Biochemist: The target is a TilS substrate-binding domain-containing protein from Saccharomonospora.

Its sequence is: AARARDGADLLVGVLEPAQAPVRRRVLRRWLLDAGIGDLTDGHLRSVDALVGRWRGQGGVFLPGGVEAYRSRDKLALNFRQSTTGGG

The starting design, a 90-residue minibinder, is: MESAFRRIFSLAEKYNGRFDAAEVAESATGLSVEEIEEKFSKLSEEEMEKEMKDFRKLFEAAKGDEALFIIIFSAMIDFFLDLAEEKEKQ

Here is the predicted structure of the unmutated complex.
């Protein structure tokens, strides 16, 4: 289905015009669609800080070994898959 | 007078004319369009308008990006369904 392609990056400029509660709802859907469960309000507030309180901080570690981070004007996800062949 | 449901769907399709709002809403919720419309009917125009201001901004910012539109629209449907459910419990 359309939602399965590319695990879309999320443009910061899209979120900035909205109030924080609405931004967090969109962020929650974005993360859930990417397969991330067990999200807390704390996780969502931390991810939203990459939009509303950006100061060049590092990424936000989420359940399932996933990191949400900001690169320029995009939010993206790093799926830290445990690799069986890591060396 | 159109329902709040129809205005939300019309707004999303206005920003992206190839967007199938009914299909996305049914996929996101597991409910039929009729069920969603019935639940939305519990919301007043004032309640809808208050929240639509932010979602309108998100749709405008995301026009031209179908994947992002789907995420925002789905989040909006979830939000209003939750709001309608809370109102029923009052």
């Amino acid at each position: 289905a359309a939602r399965a392609r590319d695990g879309a990056d999320l443009l910061v400029g899209v979120l900035e015009p909205a109030q924080a509660p609405v931004r967090r709802r969109v962020l929650r859907r974005w993360l859930l669609d990417a397969g991330i469960g067990d999200l807390t309000d704390g996780h969502l507030r931390s991810v939203d800080a990459l939009v509303g309180r950006w100061r060049g901080q590092g990424g936000v570690f989420l359940p399932g070994g996933v990191e949400a981070y900001r690169s320029r004007d995009k939010l993206a996800l790093n799926f830290r898959q445990s690799t069986t062949g890591g060396g | 007078m159109e329902s709040a449901f129809r205005r939300i769907f019309s707004l999303a399709e206005k920003y992206n004319g190839r967007f199938d709002a009914a299909e996305v809403a049914e996929s996101a919720t597991g409910l039929s369009v009729e069920e969603i419309e019935e639940k939305f009917s519990k919301l007043s125009e004032e309640e809808m308008e208050k929240e639509m201001k932010d979602f309108r901004k998100l749709f405008e910012a995301a026009k031209g990006d179908e994947a992002l539109f789907i995420i925002i629209f789905s989040a909006m449907i979830d939000f209003f369904l939750d709001l309608a459910e809370e109102k029923e419990k009052q």

What is the site like?

Structural biologist: The binder's fourth and fifth helices cover a hydrophobic patch around target Leu10, Val14, Val22 and Val26, bordered by Arg25 and Arg29. All structures and binding outcomes here come from computation, not measurement.

Biochemist: The first trial changes the binder by p.Leu58Val/p.Ile71Gln/p.Ala75Met. What happens?

Structural biologist: Leu58 rests on target Val14, Leu15 and Ala18, Ile71 on target Arg29 and Trp30, and Ala75 on target Arg25, Val26 and Arg29. Predicted affinity decreases, so the starting design remains the current lead. No reliable binding arrangement emerges; lost hydrophobic packing or crowding could be responsible.

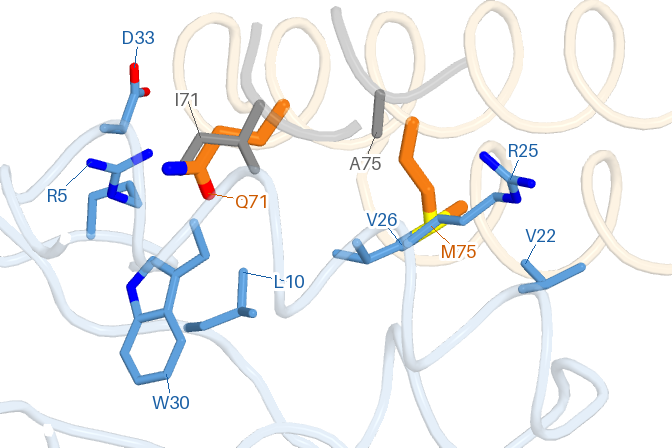
Swaps p.Ile71Gln/p.Ala75Met near target Val26 and Trp30, with old side chains gray, new ones orange and target residues blue. Dashes in these pictures mark polar contacts in a single prediction; the description keeps to bonds found in a majority of the models.

Biochemist: What about p.Ala28Ser/p.Leu58Tyr/p.Ala62Leu?

Structural biologist: Ala28, in helix 2, grazes target Arg29, while Ala62 skims target Val14, where Leu58 also sits. The set is predicted to be harmful and is dropped. Its placement is uncertain, perhaps because helix 4 becomes too bulky.

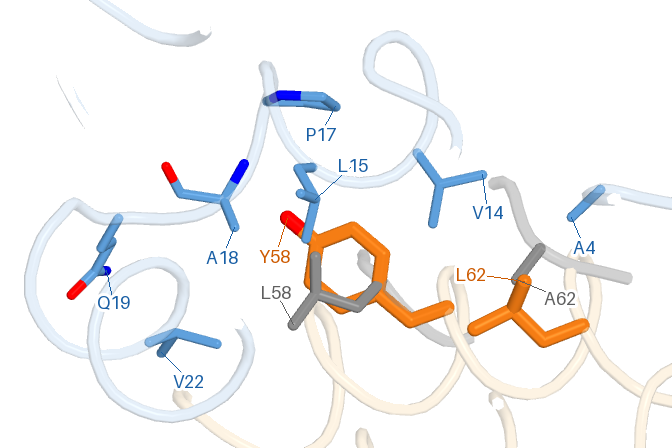
Swaps p.Leu58Tyr/p.Ala62Leu near target Val14, Leu15 and Ala18.

Biochemist: And p.Ala28Arg/p.Ala61Leu/p.Asp78Leu?

Structural biologist: Ala61 touches target Val14, and Asp78 forms a salt bridge with target Arg29, near binder Ala28. This variant is predicted to bind more weakly and is discarded. Its contacts are unresolved, but removing an acid and adding a positive charge near arginine may be unfavorable.

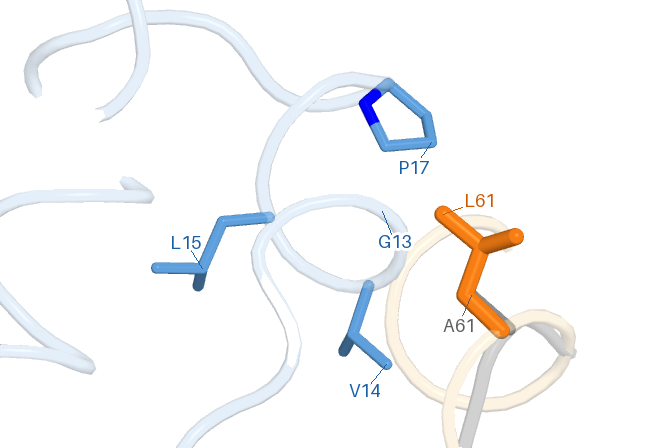
Swap p.Ala61Leu, overlaid on the earlier design's pose, near target Val14 and Pro17.

Biochemist: How does p.Ala28Ser/p.Leu68Asn fare?

Structural biologist: Ala28 brushes target Arg29, and Leu68, in helix 5, lies against target Leu10 and Val14. Predicted affinity increases greatly, and both swaps enter the current lead. Asn68 hydrogen-bonds to the backbone of target Asp9 and Leu11 while still touching Leu10. Binder Asp65 gains target Leu11, and Ile72 replaces Leu58 against target Val14. The amide probably satisfies backbone groups that leucine cannot, though its effect is not separated from that of Ser28, whose contact stays marginal.

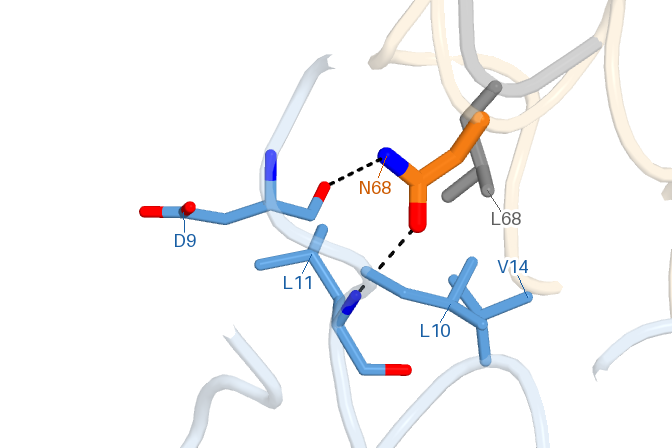
Swap p.Leu68Asn near target Asp9, Leu10 and Leu11.

Biochemist: What does p.Phe55Leu/p.Ala61Tyr/p.Ala75Met do?

Structural biologist: Phe55 contacts target Val22, Ala61 target Val14, and Ala75 target Val26 and Arg29. Predicted affinity falls sharply, so the current lead stands. The binder cannot be placed reliably. Methionine again may overfill position 75, but the other swaps could contribute.

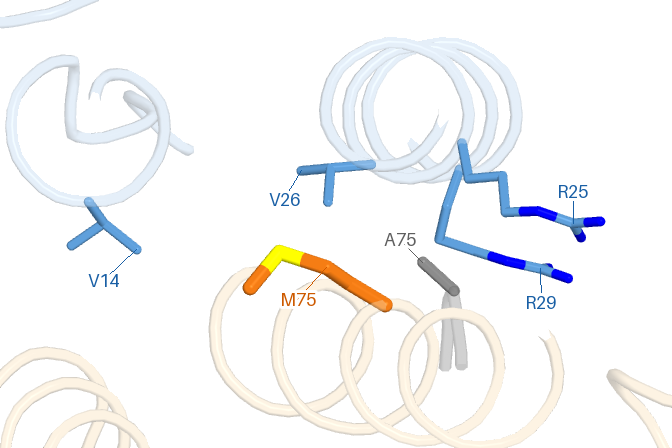
Swap p.Ala75Met near target Arg25, Val26 and Arg29.

Biochemist: And p.Asp78Glu/p.Phe79Met?

Structural biologist: Asp78 pairs with target Arg29, and Phe79 lies along target Arg25. These swaps are predicted to be harmful and are not kept. Glu78 bridges to target Arg28 and Arg29, Met79 retains target Arg25, and Ile71 gains target Val26. However, Asp65 loses target Leu11 and Ala75 loses target Arg29, so the extra salt bridge may come at the expense of fit.

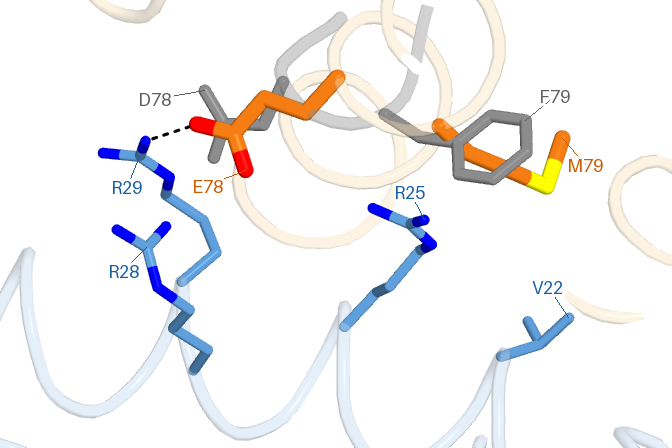
Swaps p.Asp78Glu/p.Phe79Met near target Arg25, Arg28 and Arg29.

Biochemist: What comes of p.Ala75Glu/p.Asp78Thr/p.Phe79His?

Structural biologist: The original residues together meet target Arg25, Val26 and Arg29. The variant is predicted to bind much more weakly and is set aside. Glu75 contacts all three and His79 stays against target Arg25, but Thr78 hardly reaches target Arg29. Losing that salt bridge plausibly matters, and the acid at 75 forms no replacement.

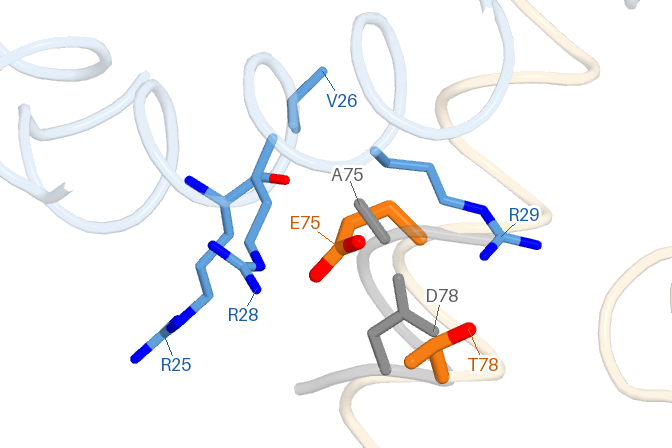
Swaps p.Ala75Glu/p.Asp78Thr near target Arg25, Val26 and Arg29.

Biochemist: How about p.Ser27Glu/p.Lys39Arg/p.Asp54Pro?

Structural biologist: Ser27 and Lys39 have no stable target partner, while Asp54, in helix 4, touches target Val22. The combination is predicted to be helpful, and all three carry forward. Glu27 forms a salt bridge with target Arg3, Arg39 stays unengaged, and Pro54 only grazes target Val22. An added acid beside the target's arginine-rich N-terminus is a plausible explanation, though no swap is tested alone.

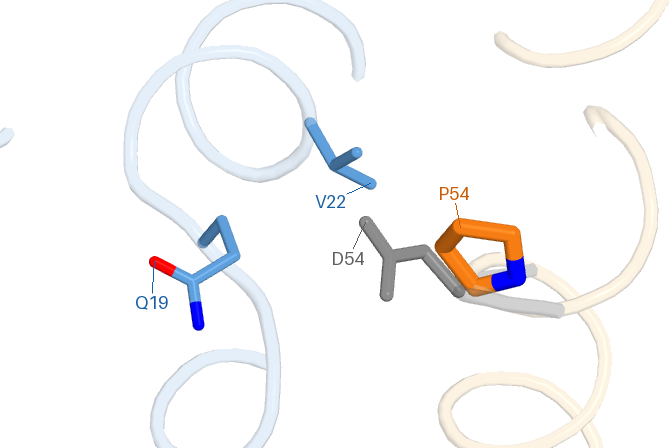
Swap p.Asp54Pro near target Gln19 and Val22.

Biochemist: And p.Ile72Leu/p.Ser74Gln?

Structural biologist: Ile72 sits against target Val14 and Val26, and Ser74 against target Arg29. Predicted affinity decreases steeply, so neither is kept. Both replacements retain those partners, but Ala75 loses target Arg29. That hardly explains so large a drop; this face of helix 5 may be sensitive to side-chain shape.

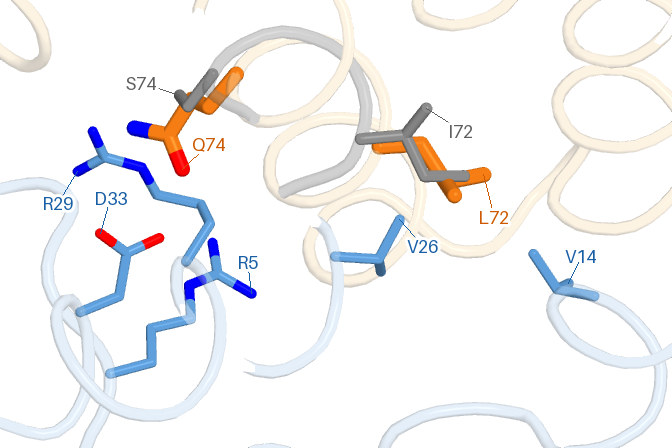
Swaps p.Ile72Leu/p.Ser74Gln near target Val14, Val26 and Arg29.

Biochemist: What happens with p.Pro54Arg/p.Ala75Lys?

Structural biologist: Pro54 skims target Val22, and Ala75 nestles among target Arg25, Val26 and Arg29. The pair is predicted to be very harmful and is dropped. No dependable complex emerges, possibly because long, positive side chains both crowd and repel this arginine-rich surface.

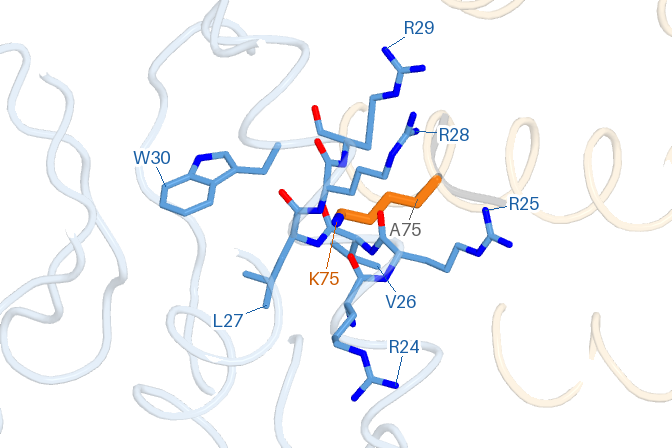
Swap p.Ala75Lys, overlaid on the earlier design's pose, near target Arg25, Val26 and Arg29.

Biochemist: And with p.Asp78Trp/p.Asp82Tyr?

Structural biologist: These aspartates form salt bridges with target Arg29 and Arg25, respectively. The variant is predicted to bind more weakly, so both acids stay. Trp78 leans on target Arg29, Tyr82 has no lasting contact, and Ala75 loses target Arg25. Aromatic bulk apparently cannot replace charge pairing here.

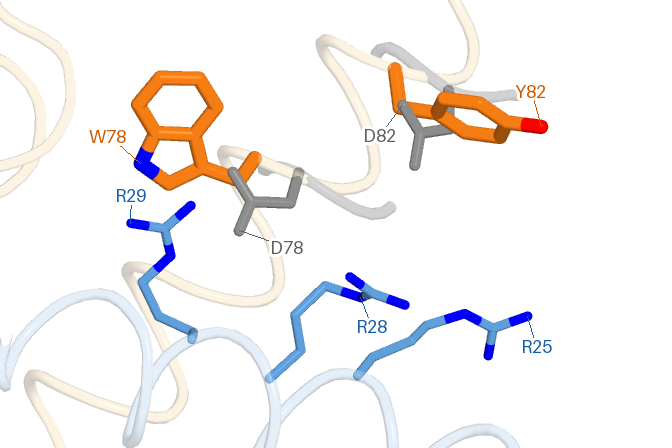
Swaps p.Asp78Trp/p.Asp82Tyr near target Arg25, Arg28 and Arg29.

Biochemist: What about p.Leu58Phe/p.Ala75Asn?

Structural biologist: Leu58 now touches target Ala18 and Val22, and Ala75 still meets target Arg25, Val26 and Arg29. A large decrease in predicted affinity leaves the current lead unchanged. The new contacts are uncertain, but both side chains grow and may hold the helices away from the target.

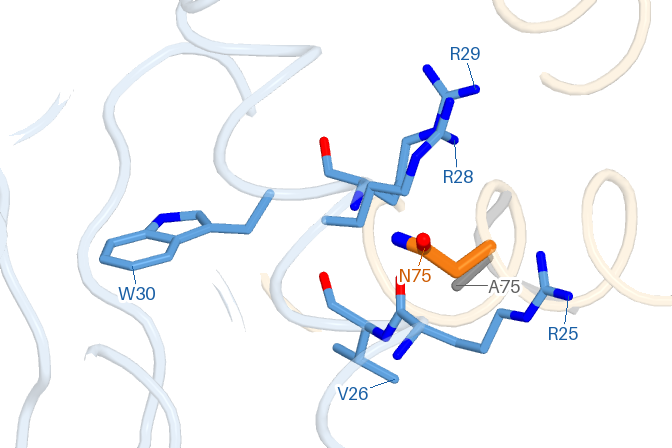
Swap p.Ala75Asn, overlaid on the earlier design's pose, near target Arg25, Val26 and Arg29.

Biochemist: How does p.Met1Ser/p.Ala61Arg fare?

Structural biologist: Met1 makes no persistent target contact, and Ala61 rests on target Val14. This design is predicted to bind more tightly and becomes the current lead. Arg61 hydrogen-bonds to the backbone of target Val14 and lies against that residue and Pro17. Binder Leu58 gains target Leu15, and Ile71 gains target Arg5. Since Ser1 remains unengaged, arginine's reach and polar tip are the likelier explanation, though the trial does not separate the swaps.

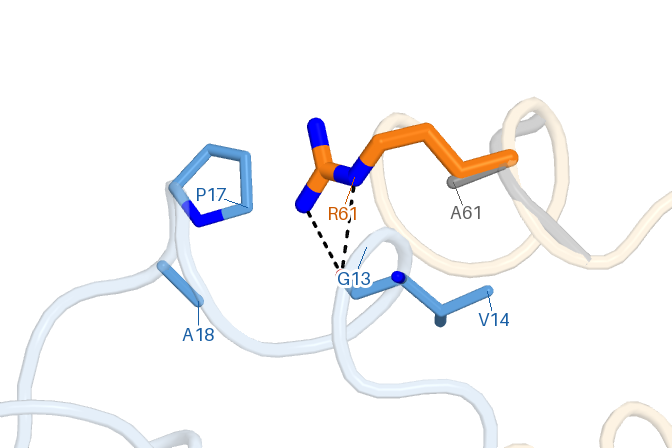
Swap p.Ala61Arg near target Val14 and Pro17.

Biochemist: And p.Asp20Ser/p.Glu46Lys?

Structural biologist: Neither Asp20, in a loop, nor Glu46, in helix 4, steadily contacts the target. The pair is predicted to be harmless, with about the same affinity, and is not adopted. Both replacements also stay off the interface, which probably explains the result, although binder Ser28 loses a hydrogen bond to target Arg5.

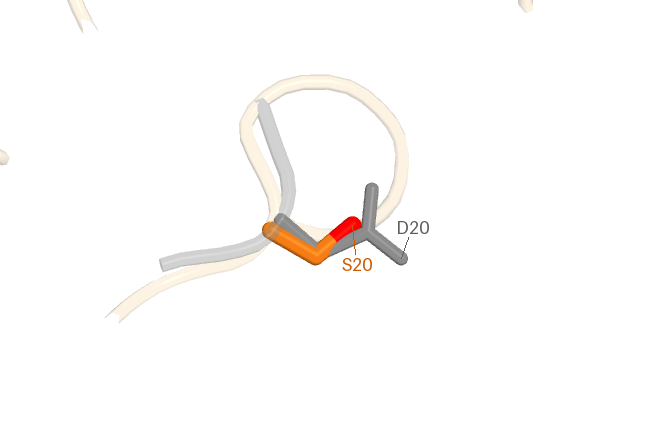
Swap p.Asp20Ser, with no target residue close enough to draw.

Biochemist: What does p.Asn16Arg/p.Val33Ala/p.Phe79Ser do?

Structural biologist: Only Phe79 has a regular partner, target Arg25. Predicted affinity is essentially unchanged, and the current lead stays. Ser79 keeps that contact and adds a hydrogen bond to it, perhaps compensating for the missing ring. Elsewhere, binder Glu27 gains a salt bridge with target Arg5, while Leu58 loses target Leu15.

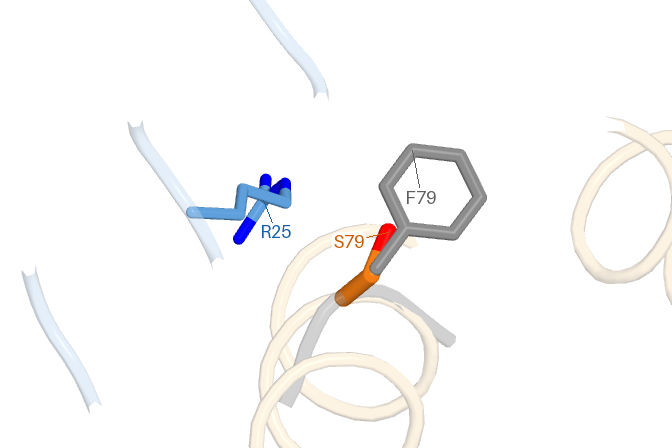
Swap p.Phe79Ser near target Arg25.

Biochemist: And p.Phe5Leu/p.Asp20Ser?

Structural biologist: Binder Phe5, in helix 1, and Asp20 both lack stable target contacts. Predicted affinity increases, and both swaps are kept. Neither new residue engages the target, but Glu27 gains a salt bridge with target Arg5. That bridge also appears in the previous trial without net benefit, so the contacts leave this gain unexplained.

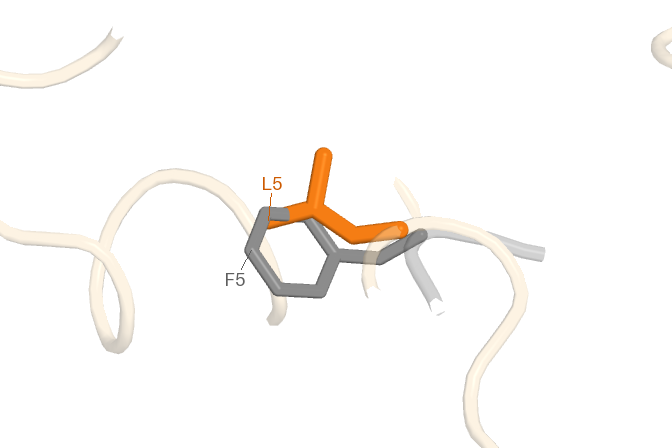
Swap p.Phe5Leu, with no target residue close enough to draw.

Biochemist: Which design is best overall?

Structural biologist: That last one, carrying p.Met1Ser/p.Phe5Leu/p.Asp20Ser/p.Ser27Glu/p.Ala28Ser/p.Lys39Arg/p.Asp54Pro/p.Ala61Arg/p.Leu68Asn. It is predicted to bind far more tightly than the start, with a confidently modelled interface.

Its sequence is: SESALRRIFSLAEKYNGRFSAAEVAEESTGLSVEEIEERFSKLSEEEMEKEMKPFRKLFERAKGDEANFIIIFSAMIDFFLDLAEEKEKQ

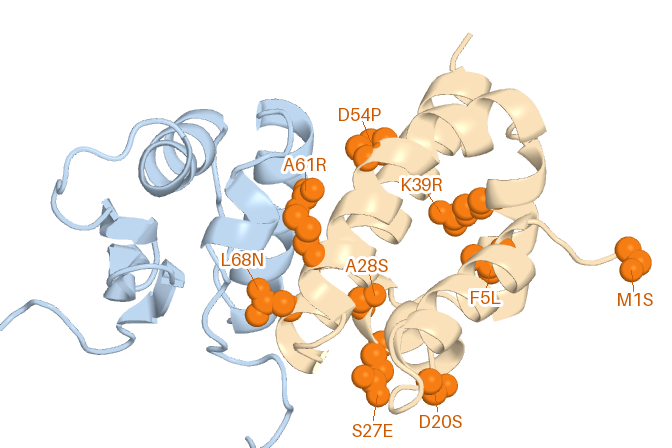
The whole final complex, with the target pale blue, the binder pale orange and side chains differing from the start as orange spheres.

Biochemist: So what does this target want from a binder?

Structural biologist: The predictions favor a closely fitted hydrophobic center: binder Leu58 against target Val14 and Leu15, Ile71 against target Leu10 and Trp30, and Ile72 and a small Ala75 against target Val26. Around it, they favor side chains that hydrogen-bond to the target's backbone, as Asn68 and Arg61 do. They also favor acids facing its arginines, with binder Glu27, Asp78 and Asp82 meeting target Arg5, Arg29 and Arg25, respectively. Binder position 79 appears to accept either phenylalanine or a hydrogen-bonding serine.

Because swaps come in groups, individual preferences remain inferences. Still, the predictions argue against enlarging Ala75, putting aromatics at 58, reshaping 72 and 74 together, or giving up the aspartates at 78 and 82.